# Antibody mutations at a helical site on DNA polymerase III subunit beta

A phenylalanine, close to two aspartates on a helix, marks the site examined here on DNA polymerase III subunit beta from a Rhodospirillales bacterium. All structures and binding changes are computed, not measured.

Target sequence: MHRNDVIHALREHTADIQDFGALSMNLFGSVAHDEAGHDSDIDLFIDYAPDGEFTVIELLQLKRYLADVLGTEVDLTTRDGLHPLLRDEIIQSAVKVF

Starting antibody Fv: VH: EVQLVESGGGLIQPGGSLRLSCAASGFTFSDYNMSWVRQAPGKGLEWVSVIHNNGTTYYADSVKGRFTISRDNSKNTLYLQMSSLRAEDTAVYYCARIKRGRFDYWGQGTMVTVSS VL: DIQMTQSPFTLSASVGDRVTITCRASQSSIIILNWYQQKPGKAPKLLIYAVSNLASGVPSRFSGSESGTDFTLTISSLQPEDFATYYCQQKNPSPYTFGQGTKVEIK

The predicted pose of the binder on its target:
């Protein structure tokens, strides 16, 4: 799945994604750099609303929703959930979806 | 206080057109997804359409191609343009606000009757 | 799409009774489910969101729970103002799906 196809699909569903409590979405990893194999997962990280209504349950439900939208497996995490040793590098190279 | 007030319902013949309006107050309208939900007399709730805060729209299959949802954020107003109306479109039409996948505030509804 | 099957269709009960309404999902995945109360001639009102959280102003006699694909609304001691129709609704941004409703009537 090409980077631009992923971004287009996600942008068509921005309001639905935000309704889960996601304030932003960023694409990273091999798909973000058009280096993905046909079995590559799509790597995403988000910022979320600080209103106490975004928990691990909402994260898992959003992951399921995104997999349905994209028709493939999704690795979804929060900005804080990025590995500390890789976080700055990932953030600087990520492709902003919204 | 959040308020949603529907208007524009009435009696219309099959094949006719009608435009519903929903005036919103008590919240920042442009921040919210908005929906129409209908209820035929003596029946359950049926989702009709949603318009997202970014303008993206979705429709139930039963109304797709005949109904158009729209919004005017400068007037805090939601619209439903209905055309090619059928008897099965007879219902009370509710305007509702969506938060986190729930319909957290509803208007009082406006009645649409499609009859010869 | 996830289908919601609500039961019973109609329930007769007396003031003070414990009332249980069930909504069954067509899939066993994690689902957020909401409940609405509608009195005759009135708009629906959000009652419970995200399975078990009471909406603002909802009395504590109302509760929600989940077991597998079954979601349950319970009224621990039915009051006169609780005679109404209750709808479940699954949280899926689009399309949204309501159960067909359960009317709670006076016995």

Numbering is sequential along each chain. Antibody residues are labelled heavy or light, and unlabelled residues belong to the target. The parent sequence is the best design so far.

## 1. Light I30F and light N92F

Light I30 (CDR-L1) and light N92 (CDR-L3) have no assignable contacts, since the starting antibody cannot be placed reliably. Under these mutations, predicted affinity moves upward, and both are kept. Light F30 rests against Q61, R64, Y65 and D68, and light F92 against D16, D19, F20 and Y65. Either ring may help by burying helical surface.

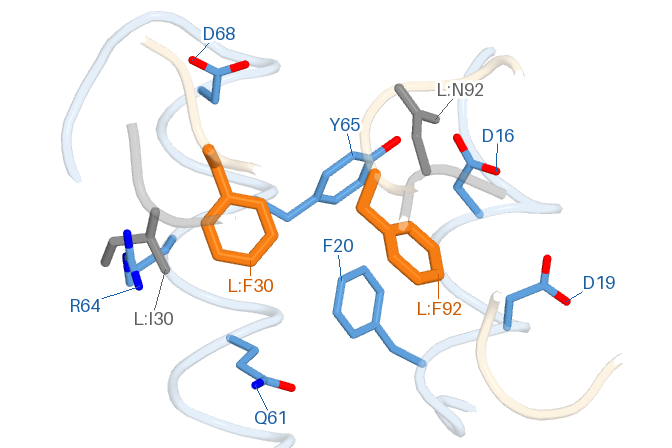
Light I30F and light N92F near D16, D19, F20, Q61, R64, Y65 and D68, with old side chains gray, new ones orange and target residues blue. Here and below, any dashes link polar atoms that lie close in one sampled model; the text counts only contacts that most of the models share.

## 2. Light F30D

Light F30 contacts Q61, R64, Y65 and D68. The predicted effect of aspartate here is weaker binding. No dependable pose emerges, perhaps because the ring is lost and a negative charge approaches D68.

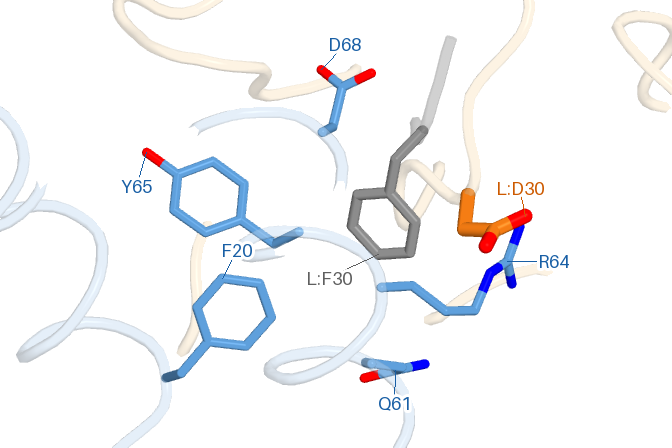
Light F30D overlaid on the parent pose, near Q61, R64, Y65 and D68.

## 3. Light I32A

Light I32 lies against F20 and Q61. If the binder takes on alanine here, engagement is expected to be severely impaired. Its placement becomes uncertain, suggesting that a methyl group is too small to cover F20.

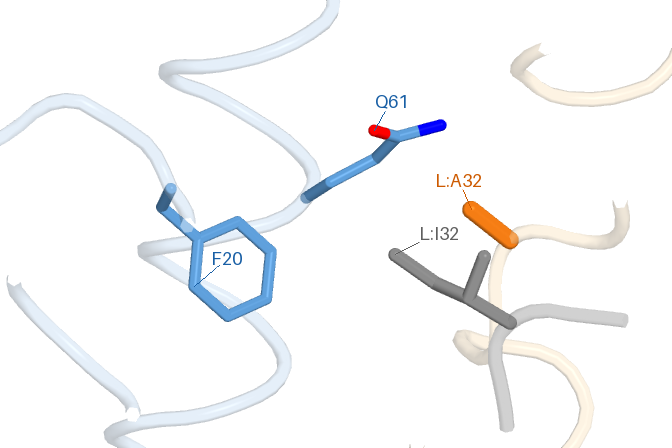
Light I32A beside F20 and Q61.

## 4. Heavy R100Q and light S94G

Heavy R100 (CDR-H3) contacts F20 and E53, pairs with D51 and hydrogen-bonds to the E53 backbone. Light S94 hydrogen-bonds to D16. Once both mutations are introduced, the modelled interaction weakens. The pose is unresolved, and losing either the charge or the hydroxyl could be responsible.

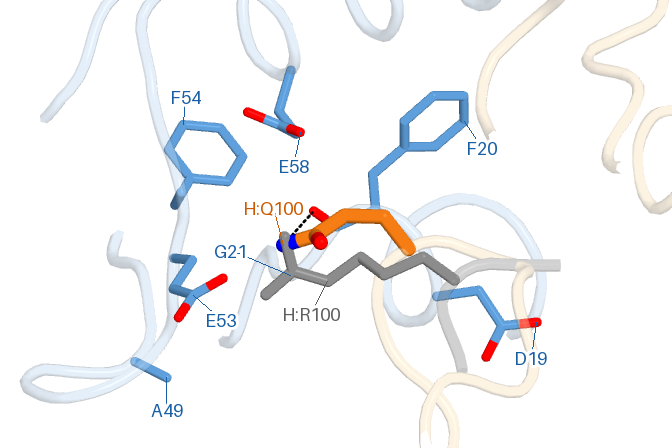
Heavy R100Q near D19, F20, E53 and E58.

## 5. Heavy H52N and heavy K99R

Heavy H52 (CDR-H2) touches A15, and heavy K99 (CDR-H3) forms a salt bridge with E53. These mutations yield a binder predicted to grip far less firmly than the parent sequence. No reliable arrangement is found. Arginine keeps the charge, so altered shape at either position may be the cause.

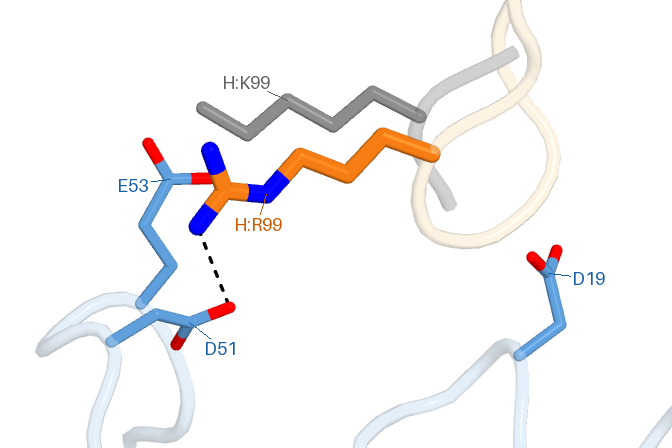
Heavy K99R near D19, D51 and E53.

## 6. Heavy N33F and light I31T

Heavy N33 (CDR-H1) hydrogen-bonds to D19, while light I31 has no consistent partner. Under this pair, computed affinity rises, and both mutations join the parent sequence.

Heavy F33 covers A15, D16 and D19, and light T31 grazes Q61 and R64. The antibody shifts: heavy R100 gains hydrogen bonds with D19 and a salt bridge with E58, while heavy Y58 leaves A15 and light F30 leaves R64 and Y65. Broader packing may explain the gain, though neither mutation is tested alone.

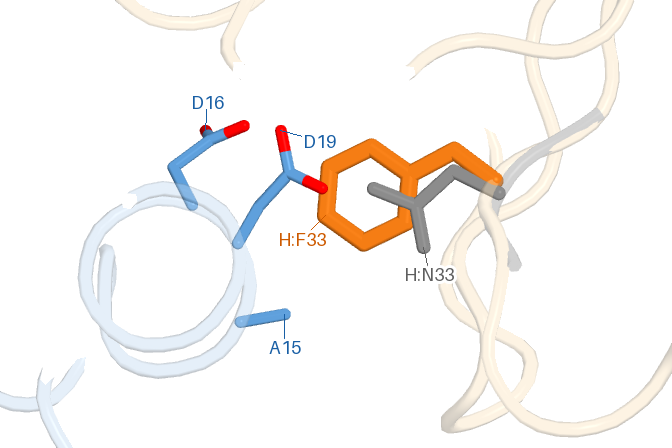
Heavy N33F near A15, D16 and D19, with the old binder overlaid on the new pose.

## 7. Light F92S

In the shifted pose, light F92 only brushes D68. The predicted effect of serine is much stronger binding, and the mutation is carried forward. Light S92 itself just skims Y65 and D68, but light F30 now reaches T72 and E73, and light I32 reaches R64. Removing an underused ring plausibly lets CDR-L1 settle closer.

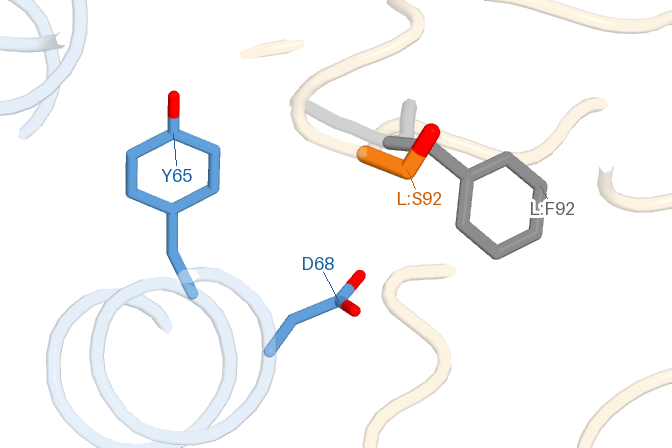
Light F92S beside Y65 and D68.

## 8. Light F30L and light N53T

Light F30 spans A67, D68, T72 and E73, and light N53 (CDR-L2) meets I57. With both mutations, engagement is predicted to be greatly impaired. Light L30 holds no stable contact, and light T53 scarcely reaches I57. Heavy K99 trades D19 for E53, and light I32 loses R64. Reduced light-chain packing probably contributes.

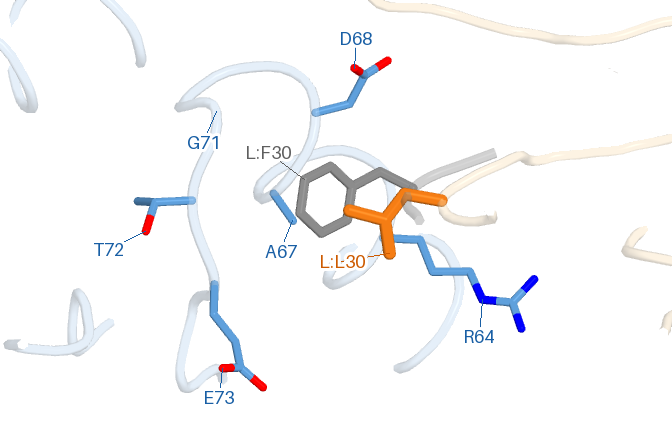
Light F30L near R64, A67, D68, T72 and E73.

## 9. Heavy R100F

Heavy R100 hydrogen-bonds with D19 and E53, lies along F20 and pairs with E58. Once phenylalanine is introduced, the predicted interaction weakens. The ring contacts F20, G21, E53, F54 and E58, and heavy R102 takes over the E58 salt bridge, but heavy K99 loses D19. Added packing apparently cannot replace the original polar network.

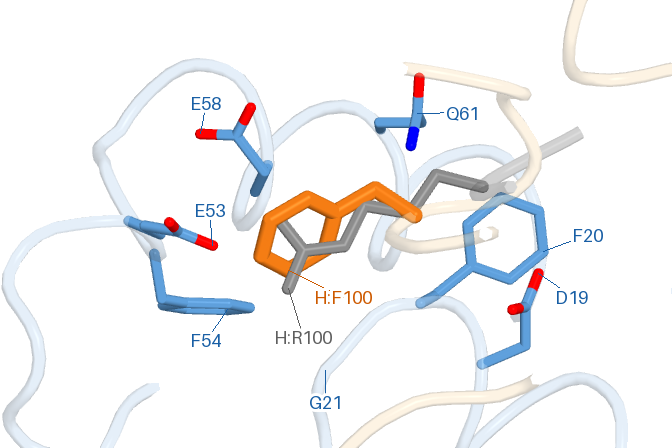
Heavy R100F among D19, F20, G21, E53, F54 and E58.

## 10. Heavy F33L and light I32V

Heavy F33 covers A15, D16 and D19, while light I32 contacts F20, Q61, R64 and Y65. The mutations yield a binder expected to hold far less firmly than the parent sequence. Heavy L33 retains only D19, and light V32 only F20. Both remain hydrophobic, which suggests that size and shape matter at one or both positions.

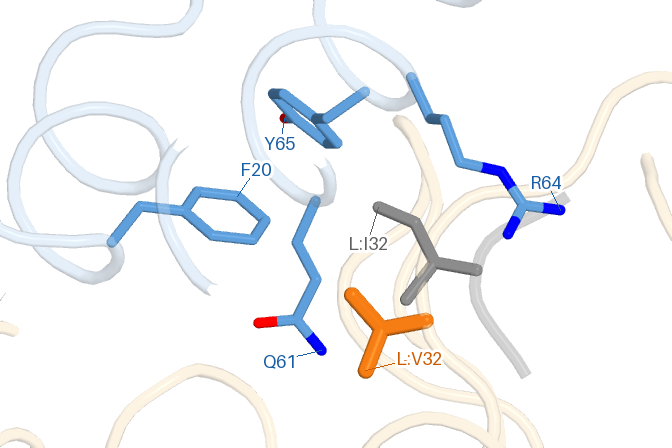
Light I32V near F20, Q61, R64 and Y65.

## 11. Heavy F33Y

Heavy F33 sits on A15, D16 and D19. Under mutation to tyrosine, predicted affinity drops sharply. The antibody has no well-defined placement, possibly because the added hydroxyl does not fit against the helix or is costly to bury.

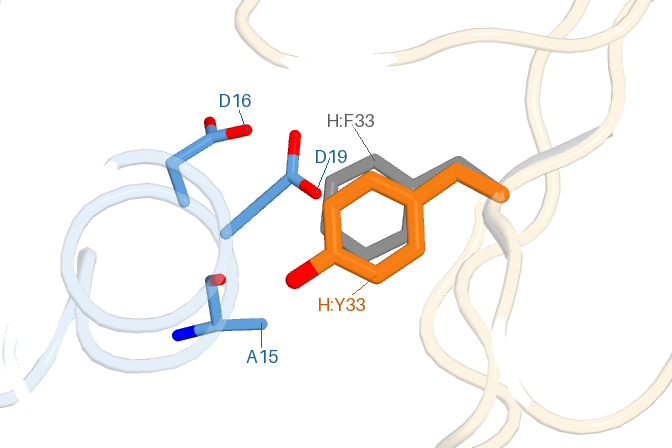
Heavy F33Y overlaid on the parent pose, near A15, D16 and D19.

## 12. Light S92R and light P93W

Light S92 skims Y65 and D68, and light P93 nestles against H13, Y65, D68 and V69. The expected effect of these mutations is much weaker binding. The complex cannot be modelled with confidence. Crowding in CDR-L3 is plausible, given the earlier benefit of shrinking light position 92.

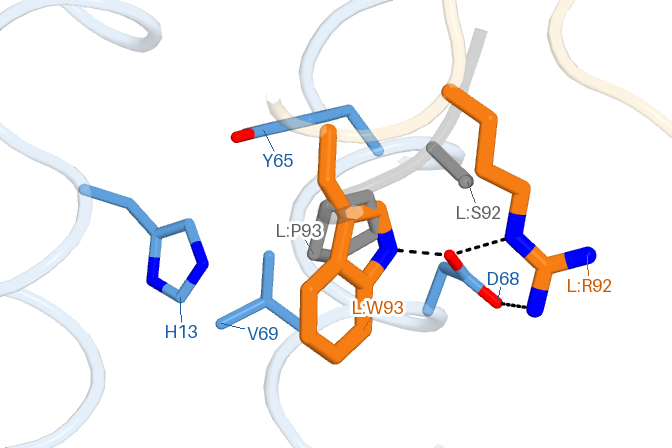
Light S92R and light P93W near H13, Y65, D68 and V69.

## 13. Light F30L and light P93G

Light F30 contacts A67, D68, T72 and E73, and light P93 contacts H13, Y65, D68 and V69. If the binder takes on both mutations, engagement is expected to be badly impaired. Light L30 only grazes R64, while the light G93 backbone hydrogen-bonds to Y65 and D68. These bonds seem not to offset the lost packing and extra loop flexibility.

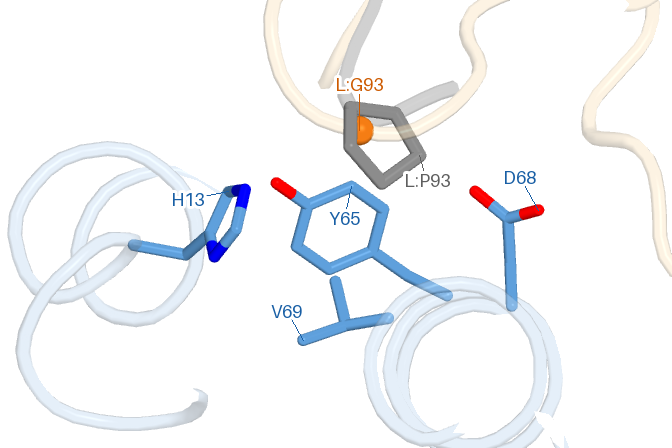
Light P93G near H13, Y65, D68 and V69.

## 14. Heavy R100K

Heavy R100 engages D19, F20, E53 and E58. Once lysine is introduced, the computed interaction weakens. Lysine forms salt bridges with E53 and E58 but loses the hydrogen bond to the D19 backbone. Light I32 also leaves R64, and light K91 leaves F20. Arginine's branched hydrogen-bonding group appears to offer more than charge.

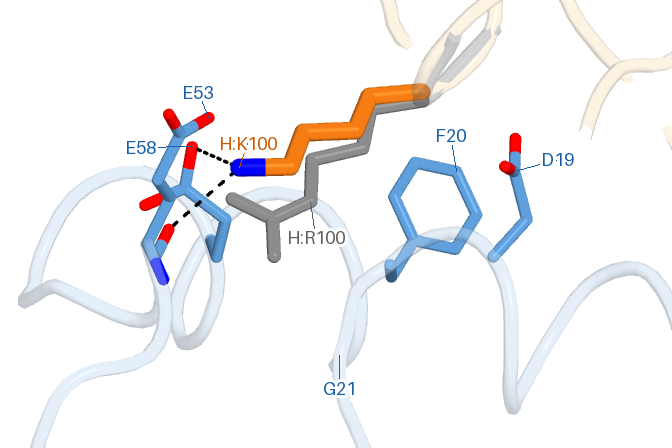
Heavy R100K near D19, F20, E53 and E58.

## 15. Light F30S and light I32R

Light F30 lies over A67, D68, T72 and E73, and light I32 over F20, Q61, R64 and Y65. The pair yields a binder predicted to grip far less firmly than the parent sequence. No trustworthy pose remains. Lost hydrophobic surface or a positive charge near R64 could explain this.

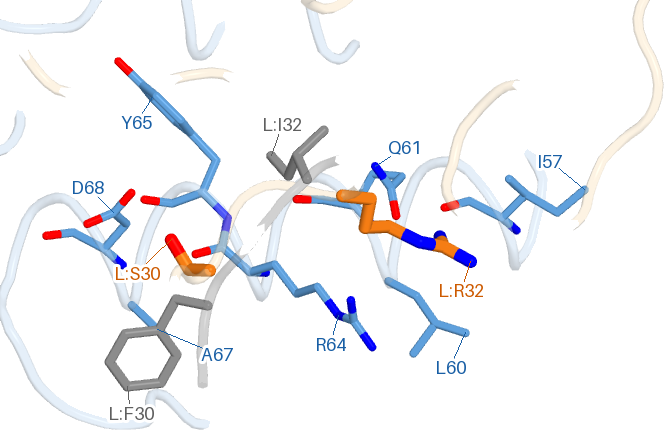
Light F30S and light I32R overlaid on the parent pose, near Q61, R64, Y65, A67 and D68.

## 16. Light F30V

Light F30 extends from A67 and D68 to the loop residues T72 and E73. Under mutation to valine, modelled affinity falls steeply. Light V30 touches only R64, which light I32 loses, and heavy K99 separates from D19. Valine is probably too short to span helix and loop.

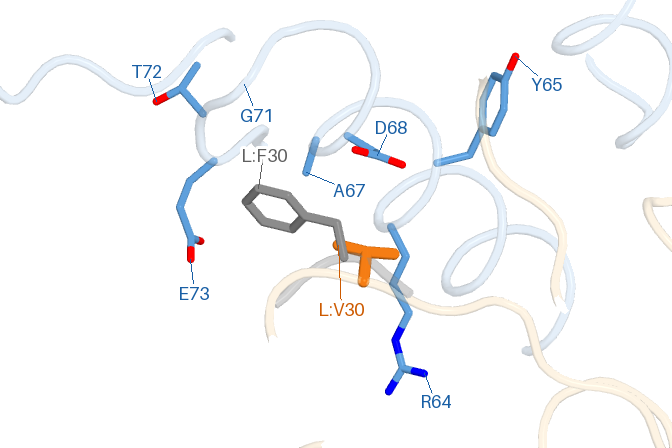
Light F30V near R64, A67, D68, T72 and E73.

## The resulting antibody and the target's preferences

Design 7 is the best overall, with far stronger predicted binding than the start. It carries heavy N33F, light I30F, light I31T and light N92S.

Final sequence: VH: EVQLVESGGGLIQPGGSLRLSCAASGFTFSDYFMSWVRQAPGKGLEWVSVIHNNGTTYYADSVKGRFTISRDNSKNTLYLQMSSLRAEDTAVYYCARIKRGRFDYWGQGTMVTVSS VL: DIQMTQSPFTLSASVGDRVTITCRASQSSFTILNWYQQKPGKAPKLLIYAVSNLASGVPSRFSGSESGTDFTLTISSLQPEDFATYYCQQKSPSPYTFGQGTKVEIK

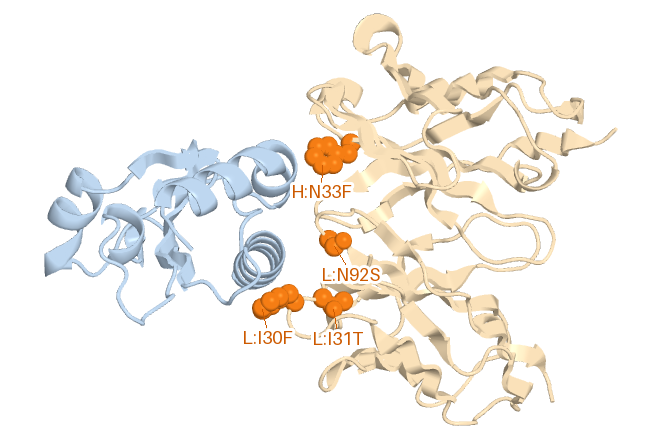
The final complex, with the target pale blue, the binder pale orange and side chains that differ from the start as orange spheres.

The predictions favor well-fitted hydrophobic side chains: phenylalanine at heavy 33 over A15, D16 and D19, phenylalanine at light 30 reaching T72 and E73, and isoleucine at light 32 against F20 and Y65. In CDR-L3, they favor a small serine at light 92 beside light P93, although the proline is changed only alongside other mutations.

For the acidic residues around F20, they favor arginine at heavy 100, which links D19, E53 and E58. Further modelled salt bridges join heavy K99 to D19, light K91 to D16 and light E66 to R64, though their individual value is untested.

The predictions argue against smaller or charged residues at light 30, shortening light 32, bulk at light 92 and tyrosine at heavy 33. Even lysine at heavy 100 lowers predicted affinity, so similar chemistry appears insufficient without a matching shape.